Interviewer: A loop tyrosine sits among exposed hydrophobic side chains at this site on our target, a JAB domain-containing protein.

The target sequence is: MKIYFCENVLYSLLSYARDMHPREIFLLLRGKRFRDGFLIYEFLFPPLTTLGKGFVSFNPSMIPIDLTIIGSLHSHPSGILEPSVEDYSGMYGVIMVIIAYPYNGVDCIAVFDKDGRHVHFEVVESSKC

The starting minibinder, 63 residues long, is: NEEEARKIVKEVARLLKEGKISSEEALYYIMSELQKKFPGLEFYEIYILAHQMFQIAEMLASQ

Backbone model:
Amino acid sequence: MKIYFCENVLYSLLSYARDMHPREIFLLLRGKRFRDGFLIYEFLFPPLTTLGKGFVSFNPSMIPIDLTIIGSLHSHPSGILEPSVEDYSGMYGVIMVIIAYPYNGVDCIAVFDKDGRHVHFEVVESSKC
Amino acid sequence: NEEEARKIVKEVARLLKEGKISSEEALYYIMSELQKKFPGLEFYEIYILAHQMFQIAEMLASQ
């Protein structure tokens, strides 16, 4: 499985993480079938709180069961691009995206599957989204 | 048919909380139920929905 990011979406996410730093962010990611994988074309603010506690920080009945939500994203103010054990219990969907300080490009982004394996990703120009 | 999906989630949460099924069994059960109740779904759609439903069920079981 491969992941693609719409360029404008990805850079909006990096910019938002920078603005909130050192506060952690947590967002849901919409995706659709694209080439040999999925294209992330939109993000959502989860309902209720944005304390950066991840998926477990809000009411289960308010979490959407929605085919288009393929994963979640959270930030690491520490700069570490590896998931913690706690990150897996906080993810939603089938992929986990971590973005890390200094949030300045693709070197600050990592994508993982449910098993903790790295998932390859590419950036797609916004006109193709 | 989100209502049907939420019914499955509640049943799985109950079984998980009672220790009657494992996480792997729960996921397999959810995927099987989705296939039966929504036969038009492709495998990748079942995969995405099942993981969402399982993650919600785990939250409910831990309450």

How do they meet?

Designer: Every structure and binding outcome here comes from computation rather than experiment. The binder's third helix lies against that tyrosine, the target's Y92, and across target residues including F38, F55, I63, I65, L67 and V94. Each round is compared with the template, the best design so far.

Interviewer: Would the L49K variant bind less well than the template?

Designer: Yes, far less well, by prediction. The binder's L49, on helix 3, rests against target L67. Lysine leaves no reliable docking arrangement, perhaps because its charge is costly to bury against a leucine.

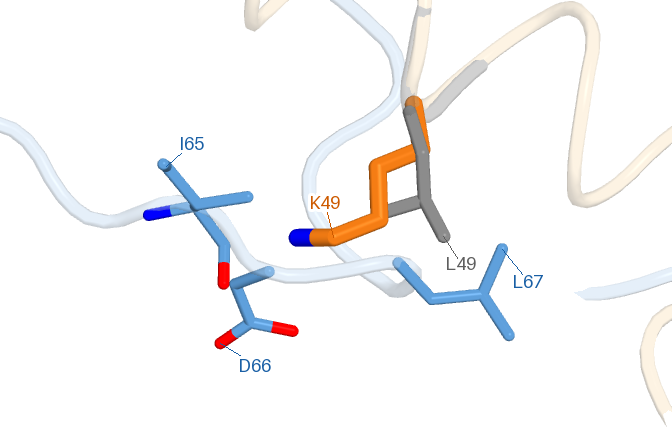
L49K is overlaid on the earlier pose, with the old side chain gray, the new one orange, and target I65, D66 and L67 blue. In every panel, a dashed line is a polar contact in that particular model; only those that persist from model to model count as bonds in the text.

Interviewer: Describe what Q52K does to predicted affinity.

Designer: It falls sharply. Midway along helix 3, the binder's Q52 touches target Y92 and hydrogen-bonds to the target backbone at D66 and I69. With lysine, the binder's placement is uncertain. Glutamine's amide can both donate and accept hydrogen bonds, whereas lysine only donates, which may matter here.

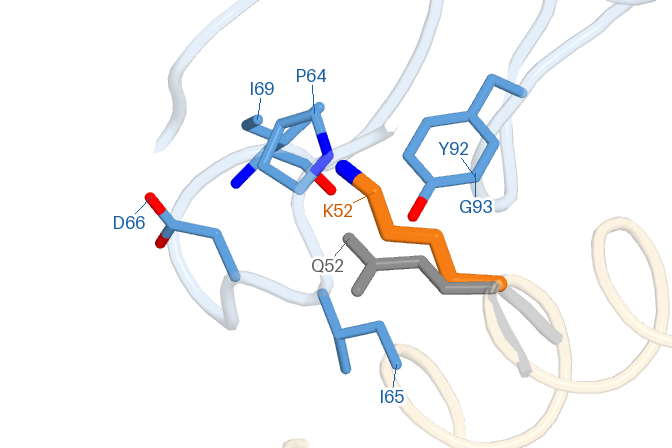
Q52K is overlaid on the earlier pose near target D66, I69 and Y92.

Interviewer: Does L49Y cost us anything in binding?

Designer: Yes, much of the predicted binding is lost. Leucine's contact with target L67 gives way to an unsettled complex. Tyrosine is uncharged, so its bulk or its hydroxyl may be the difficulty.

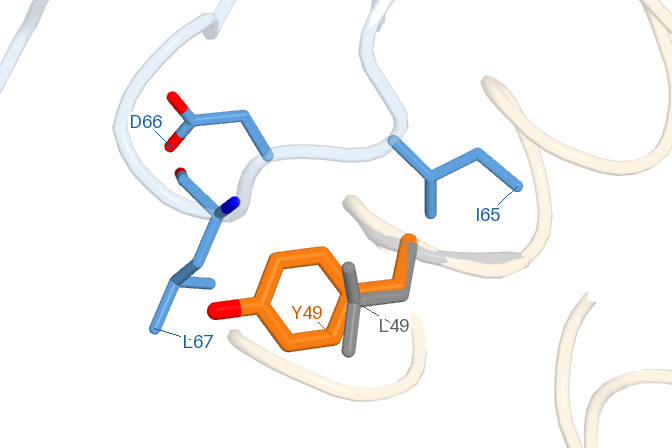
L49Y is overlaid on the earlier pose beside target I65, D66 and L67.

Interviewer: Would L49E bind less well than the template?

Designer: Yes, it is expected to bind far less well, and it has no dependable placement. Both charges now fare badly opposite target L67, suggesting a need for nonpolar contact.

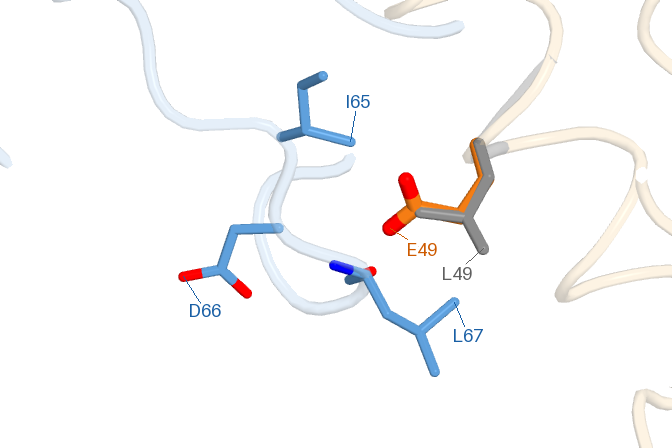
L49E is overlaid on the earlier pose beside target I65, D66 and L67.

Interviewer: What happens to predicted affinity with I48F+L60Y?

Designer: It drops steeply. In the template, binder I48 nestles among target F38, L67 and V94, while binder L60, late in helix 3, meets target P60. The variant has no clear binding mode. The rings may crowd the interface, but neither change can be blamed alone.

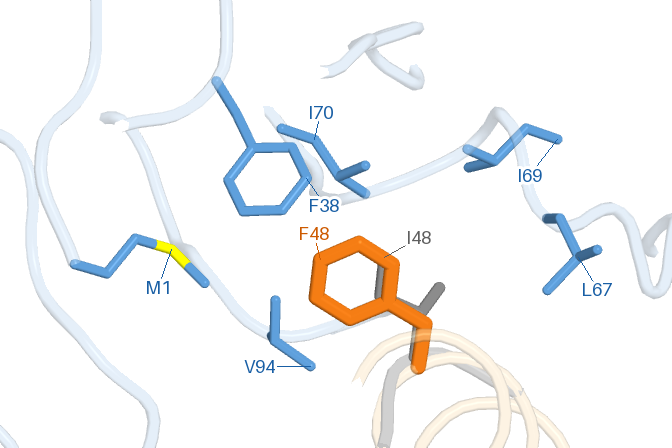
I48F is shown with target F38, L67, I70 and V94.

Interviewer: Is there a binding cost to Q52A?

Designer: Yes, a large predicted one, and the docking becomes uncertain. Alanine favors helices, but its methyl group cannot replace the hydrogen bonds to target D66 and I69.

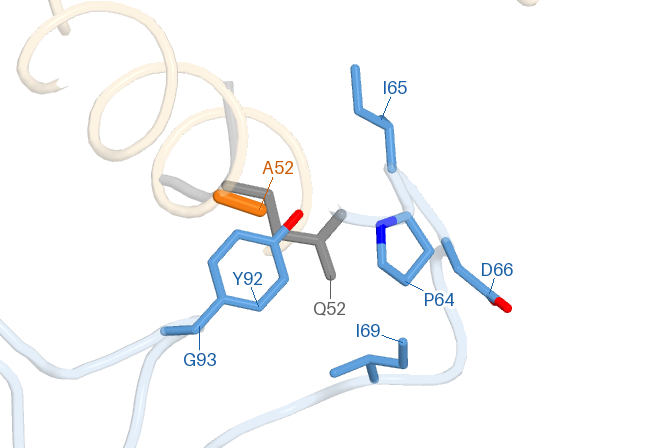
Q52A is overlaid on the earlier pose near target D66, I69 and Y92.

Interviewer: Would L49F+M59Y bind less well?

Designer: Yes, less well in the predictions. Besides replacing the leucine facing target L67, it removes a flexible helix 3 methionine that fits against target F55, V56, P60 and I63. Rigid rings may adapt less easily, but the new contacts are too uncertain to tell.

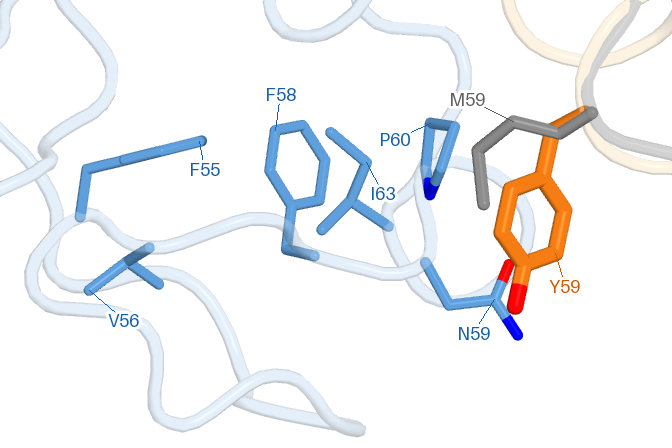
M59Y is shown with target F55, V56, P60 and I63.

Interviewer: Describe the effect of I56F on predicted affinity.

Designer: It falls a long way. The binder's I56, on helix 3, sits between target I63, I65 and Y92. Phenylalanine is hydrophobic too, yet yields no convincing complex, so I suspect the ring is too large.

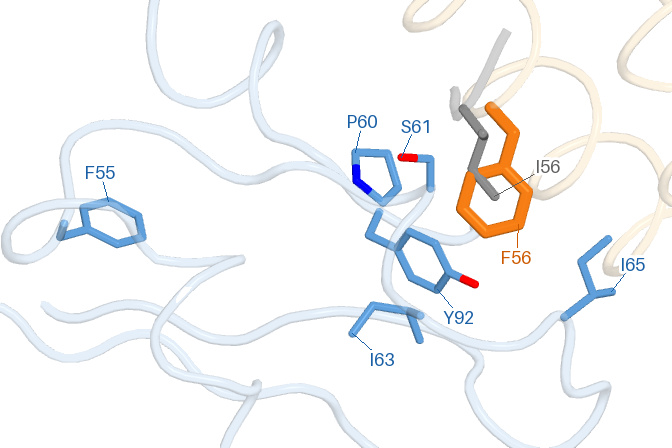
I56F is shown with target I63, I65 and Y92.

Interviewer: Does Q52V cost us binding?

Designer: Yes, the computed loss is large, with no settled placement. Lysine, alanine and valine all lack glutamine's amide, which points to its bonds with the target backbone as the missing ingredient.

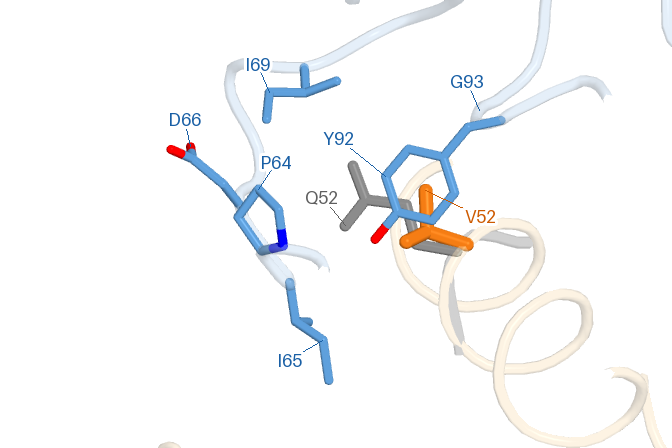
Q52V is overlaid on the earlier pose near target D66, I69 and Y92.

Interviewer: Would Y44V+I56L bind less well than the template?

Designer: Yes, modelled binding is weaker. Early in helix 3, binder Y44 touches target R33 and F38, while valine reaches only F38. Binder L56 keeps isoleucine's partners and adds target P60, and binder E42 gains a salt bridge to target R33. Losing the ring may outweigh those gains, though the changes are not separated.

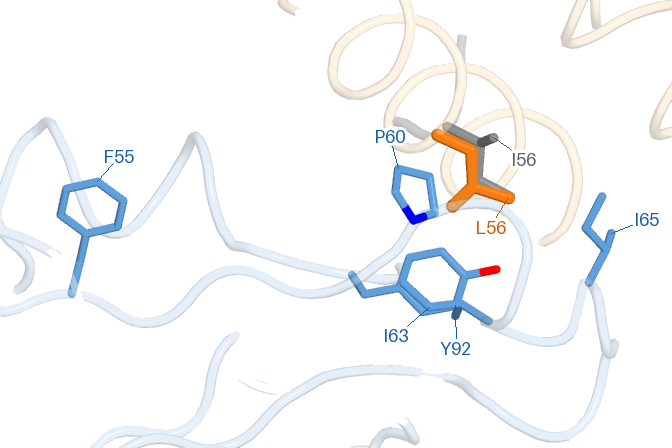
I56L is shown with target P60, I63, I65 and Y92.

Interviewer: How does predicted affinity respond to Q52V+Q63W?

Designer: It falls heavily, and the complex is poorly defined. The binder's terminal Q63 only grazes target P60 in the template. Q52V is already damaging alone, and tryptophan at the tail does not rescue it.

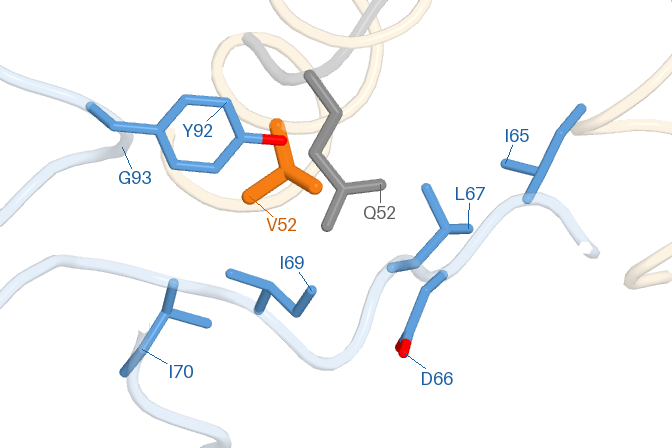
Q52V is shown with target D66, I69 and Y92.

Interviewer: Does L27Y cost us anything?

Designer: No, it gains predicted binding and becomes the template. Neither leucine nor tyrosine at this helix 2 position makes lasting contact with the target. Elsewhere, binder H51 now touches target G93 and hydrogen-bonds to its backbone, and binder Q55 bonds to the backbone of target M91. The effect may be indirect, but the contacts don't show how.

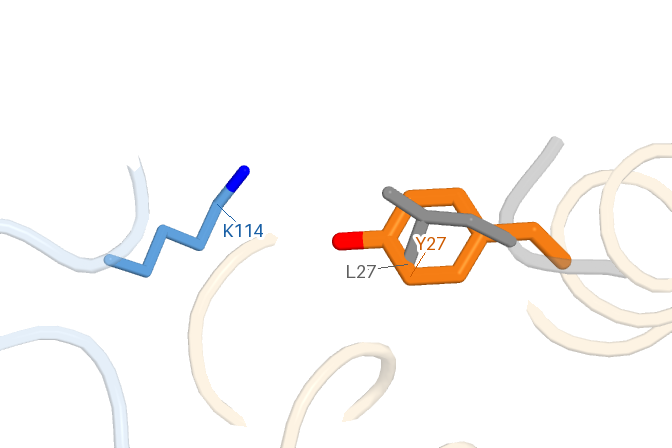
L27Y is shown with target K114.

Interviewer: Would E45F+M59G bind less well than this new template?

Designer: Yes, far less well by prediction, with no trustworthy docking. In the template, binder E45 on helix 3 leans on target L67, and binder M59 covers target F55, F58, P60 and I63. Glycine offers no such cover and tends to loosen helices, although the phenylalanine may also contribute.

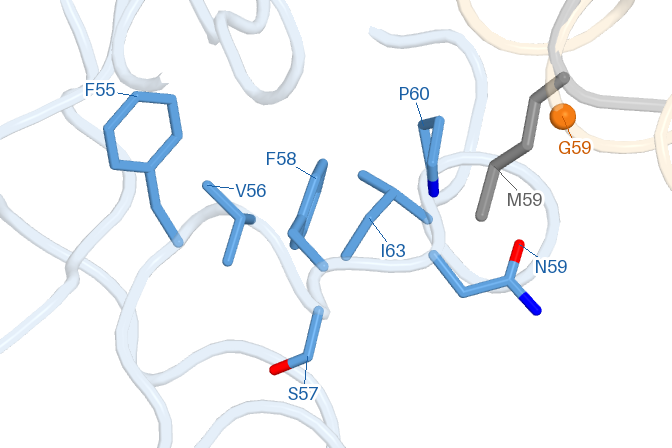
M59G is shown with target F55, F58, P60 and I63.

Interviewer: Describe what Y47E+H51S does to predicted affinity.

Designer: It rises, and both helix 3 changes join the template. Binder Y47 lies against target V94 and K114, which glutamate only brushes. Serine gives up histidine's contacts with those residues but keeps the packing and backbone bond at target G93.

Binder I48 picks up target V94, binder I56 loses target I63, and binder Q55 shifts its backbone bonding from target M91 and G93 to S89. Smaller side chains may let the helix settle better, but neither change earns separate credit.

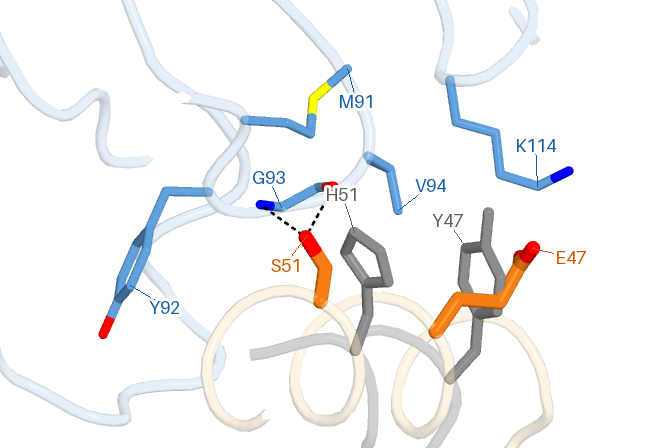
Y47E+H51S is shown with target G93, V94 and K114.

Interviewer: Is there a binding cost to E42D+Y44W?

Designer: No, predicted binding improves, and both changes carry forward. In a binder loop, E42 has no regular partner in the template, whereas D42 forms a salt bridge with target R33. Binder W44 keeps tyrosine's contacts with target R33 and F38 and extends to M1 and V94. The charge pair and the broader ring could each help.

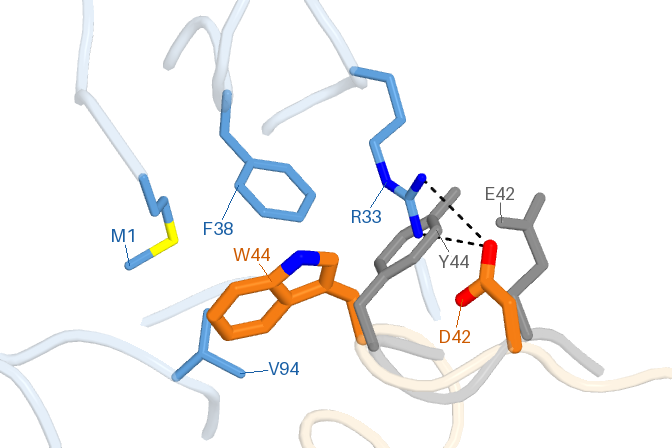
E42D+Y44W is shown with target M1, R33, F38 and V94.

Interviewer: Would R6I+L49Y bind less well?

Designer: Yes, its computed binding is far weaker. From helix 1, binder R6 hydrogen-bonds to the target backbone at S61 and I63 and lies along I65, whereas isoleucine makes no consistent contact. Binder Y49 reaches target I65 as well as L67, but binder A5 and M53 lose that I65, and binder I56 loses target Y92.

New contacts elsewhere, including a bond from binder S51 to the backbone of target M91, don't compensate. Since L49Y alone hurts the starting design, the share due to R6I is unknown.

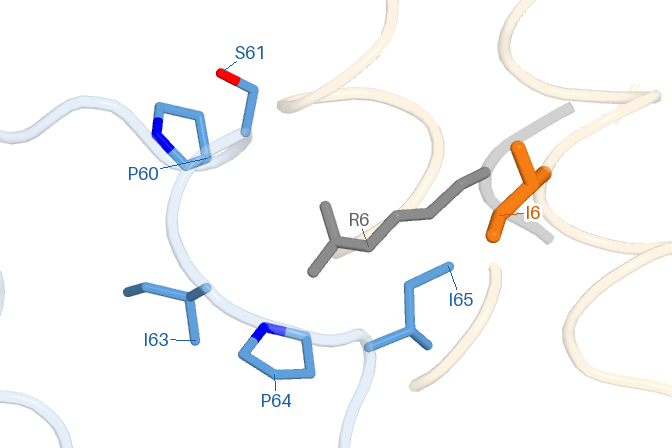
R6I is shown with target S61, I63 and I65.

Interviewer: What happens to predicted affinity with I48V+S51H?

Designer: It falls. Valine keeps isoleucine's partners and adds target I70. Histidine touches target G93 and K114 but lacks serine's backbone bond. Binder W44 trades target V94 for D36 and G37, and binder E45 gains target R33. That suggests a less favorable seating of the helix, which either change could cause.

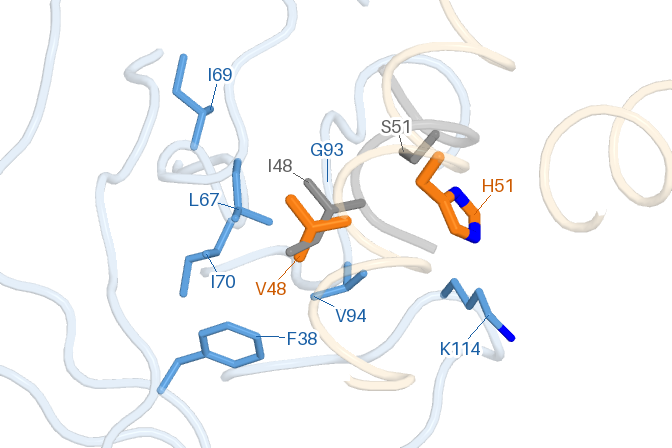
I48V+S51H is shown with target F38, L67, I70, G93, V94 and K114.

Interviewer: Does I48Y cost us binding?

Designer: Yes, a great deal in the predictions. Tyrosine keeps target L67 and V94 and bonds to the target backbone at I69 and I70, but gives up F38. Binder E2 and Q52 also gain hydrogen bonds. However, binder W44 loses target M1 and V94, and binder S51 loses its bond to target G93. The ring probably displaces its neighbors, at a price the new bonds cannot repay.

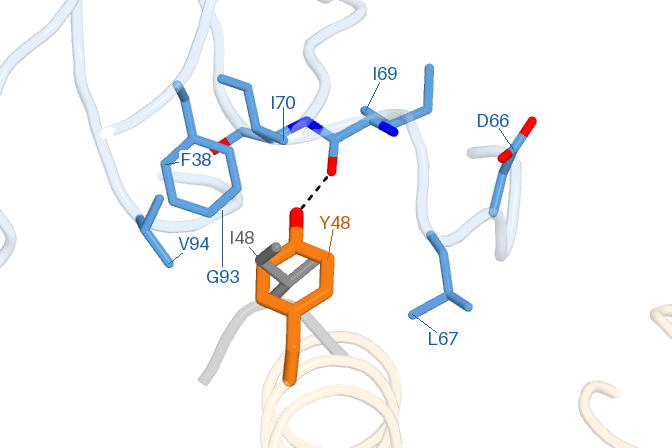
I48Y is shown with target F38, L67, I69, I70 and V94.

Interviewer: Which design comes out best?

Designer: The one carrying L27Y+E42D+Y44W+Y47E+H51S. It is predicted to bind far better than the start, with a confidently modelled interface.

Its sequence is: NEEEARKIVKEVARLLKEGKISSEEAYYYIMSELQKKFPGLDFWEIEILASQMFQIAEMLASQ

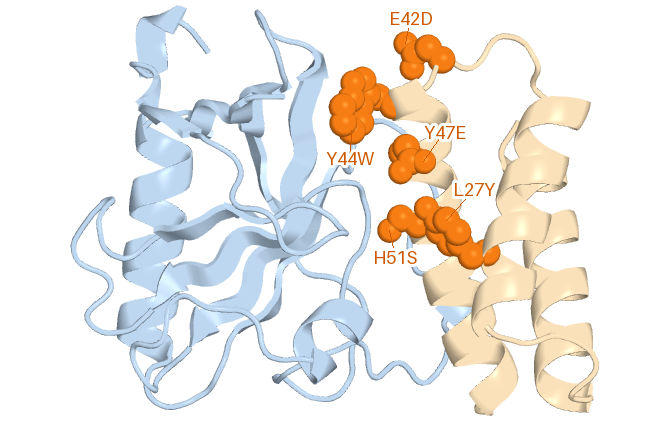
The whole final complex shows the target in pale blue and the binder in pale orange, with side chains that differ from the start as orange spheres.

Interviewer: What does this target want from a binder?

Designer: The predictions favor a helix with nonaromatic hydrophobic side chains along its face. Binder I48 fits target F38, L67 and V94, binder L49 meets target L67, and binder I56 and M59 cover the patch around target P60 and I63. Among them, binder position 52 wants glutamine to pair with exposed target backbone.

Around that core, they favor binder D42 and W44 near target R33, and binder E47 with a small S51 beside target G93, each supported only as a pair. They also favor tyrosine at binder position 27 and, less certainly, keeping the binder's R6. In the binder, they argue against charge at 49, losing the amide at 52, and aromatic rings at 48, 49 or 56.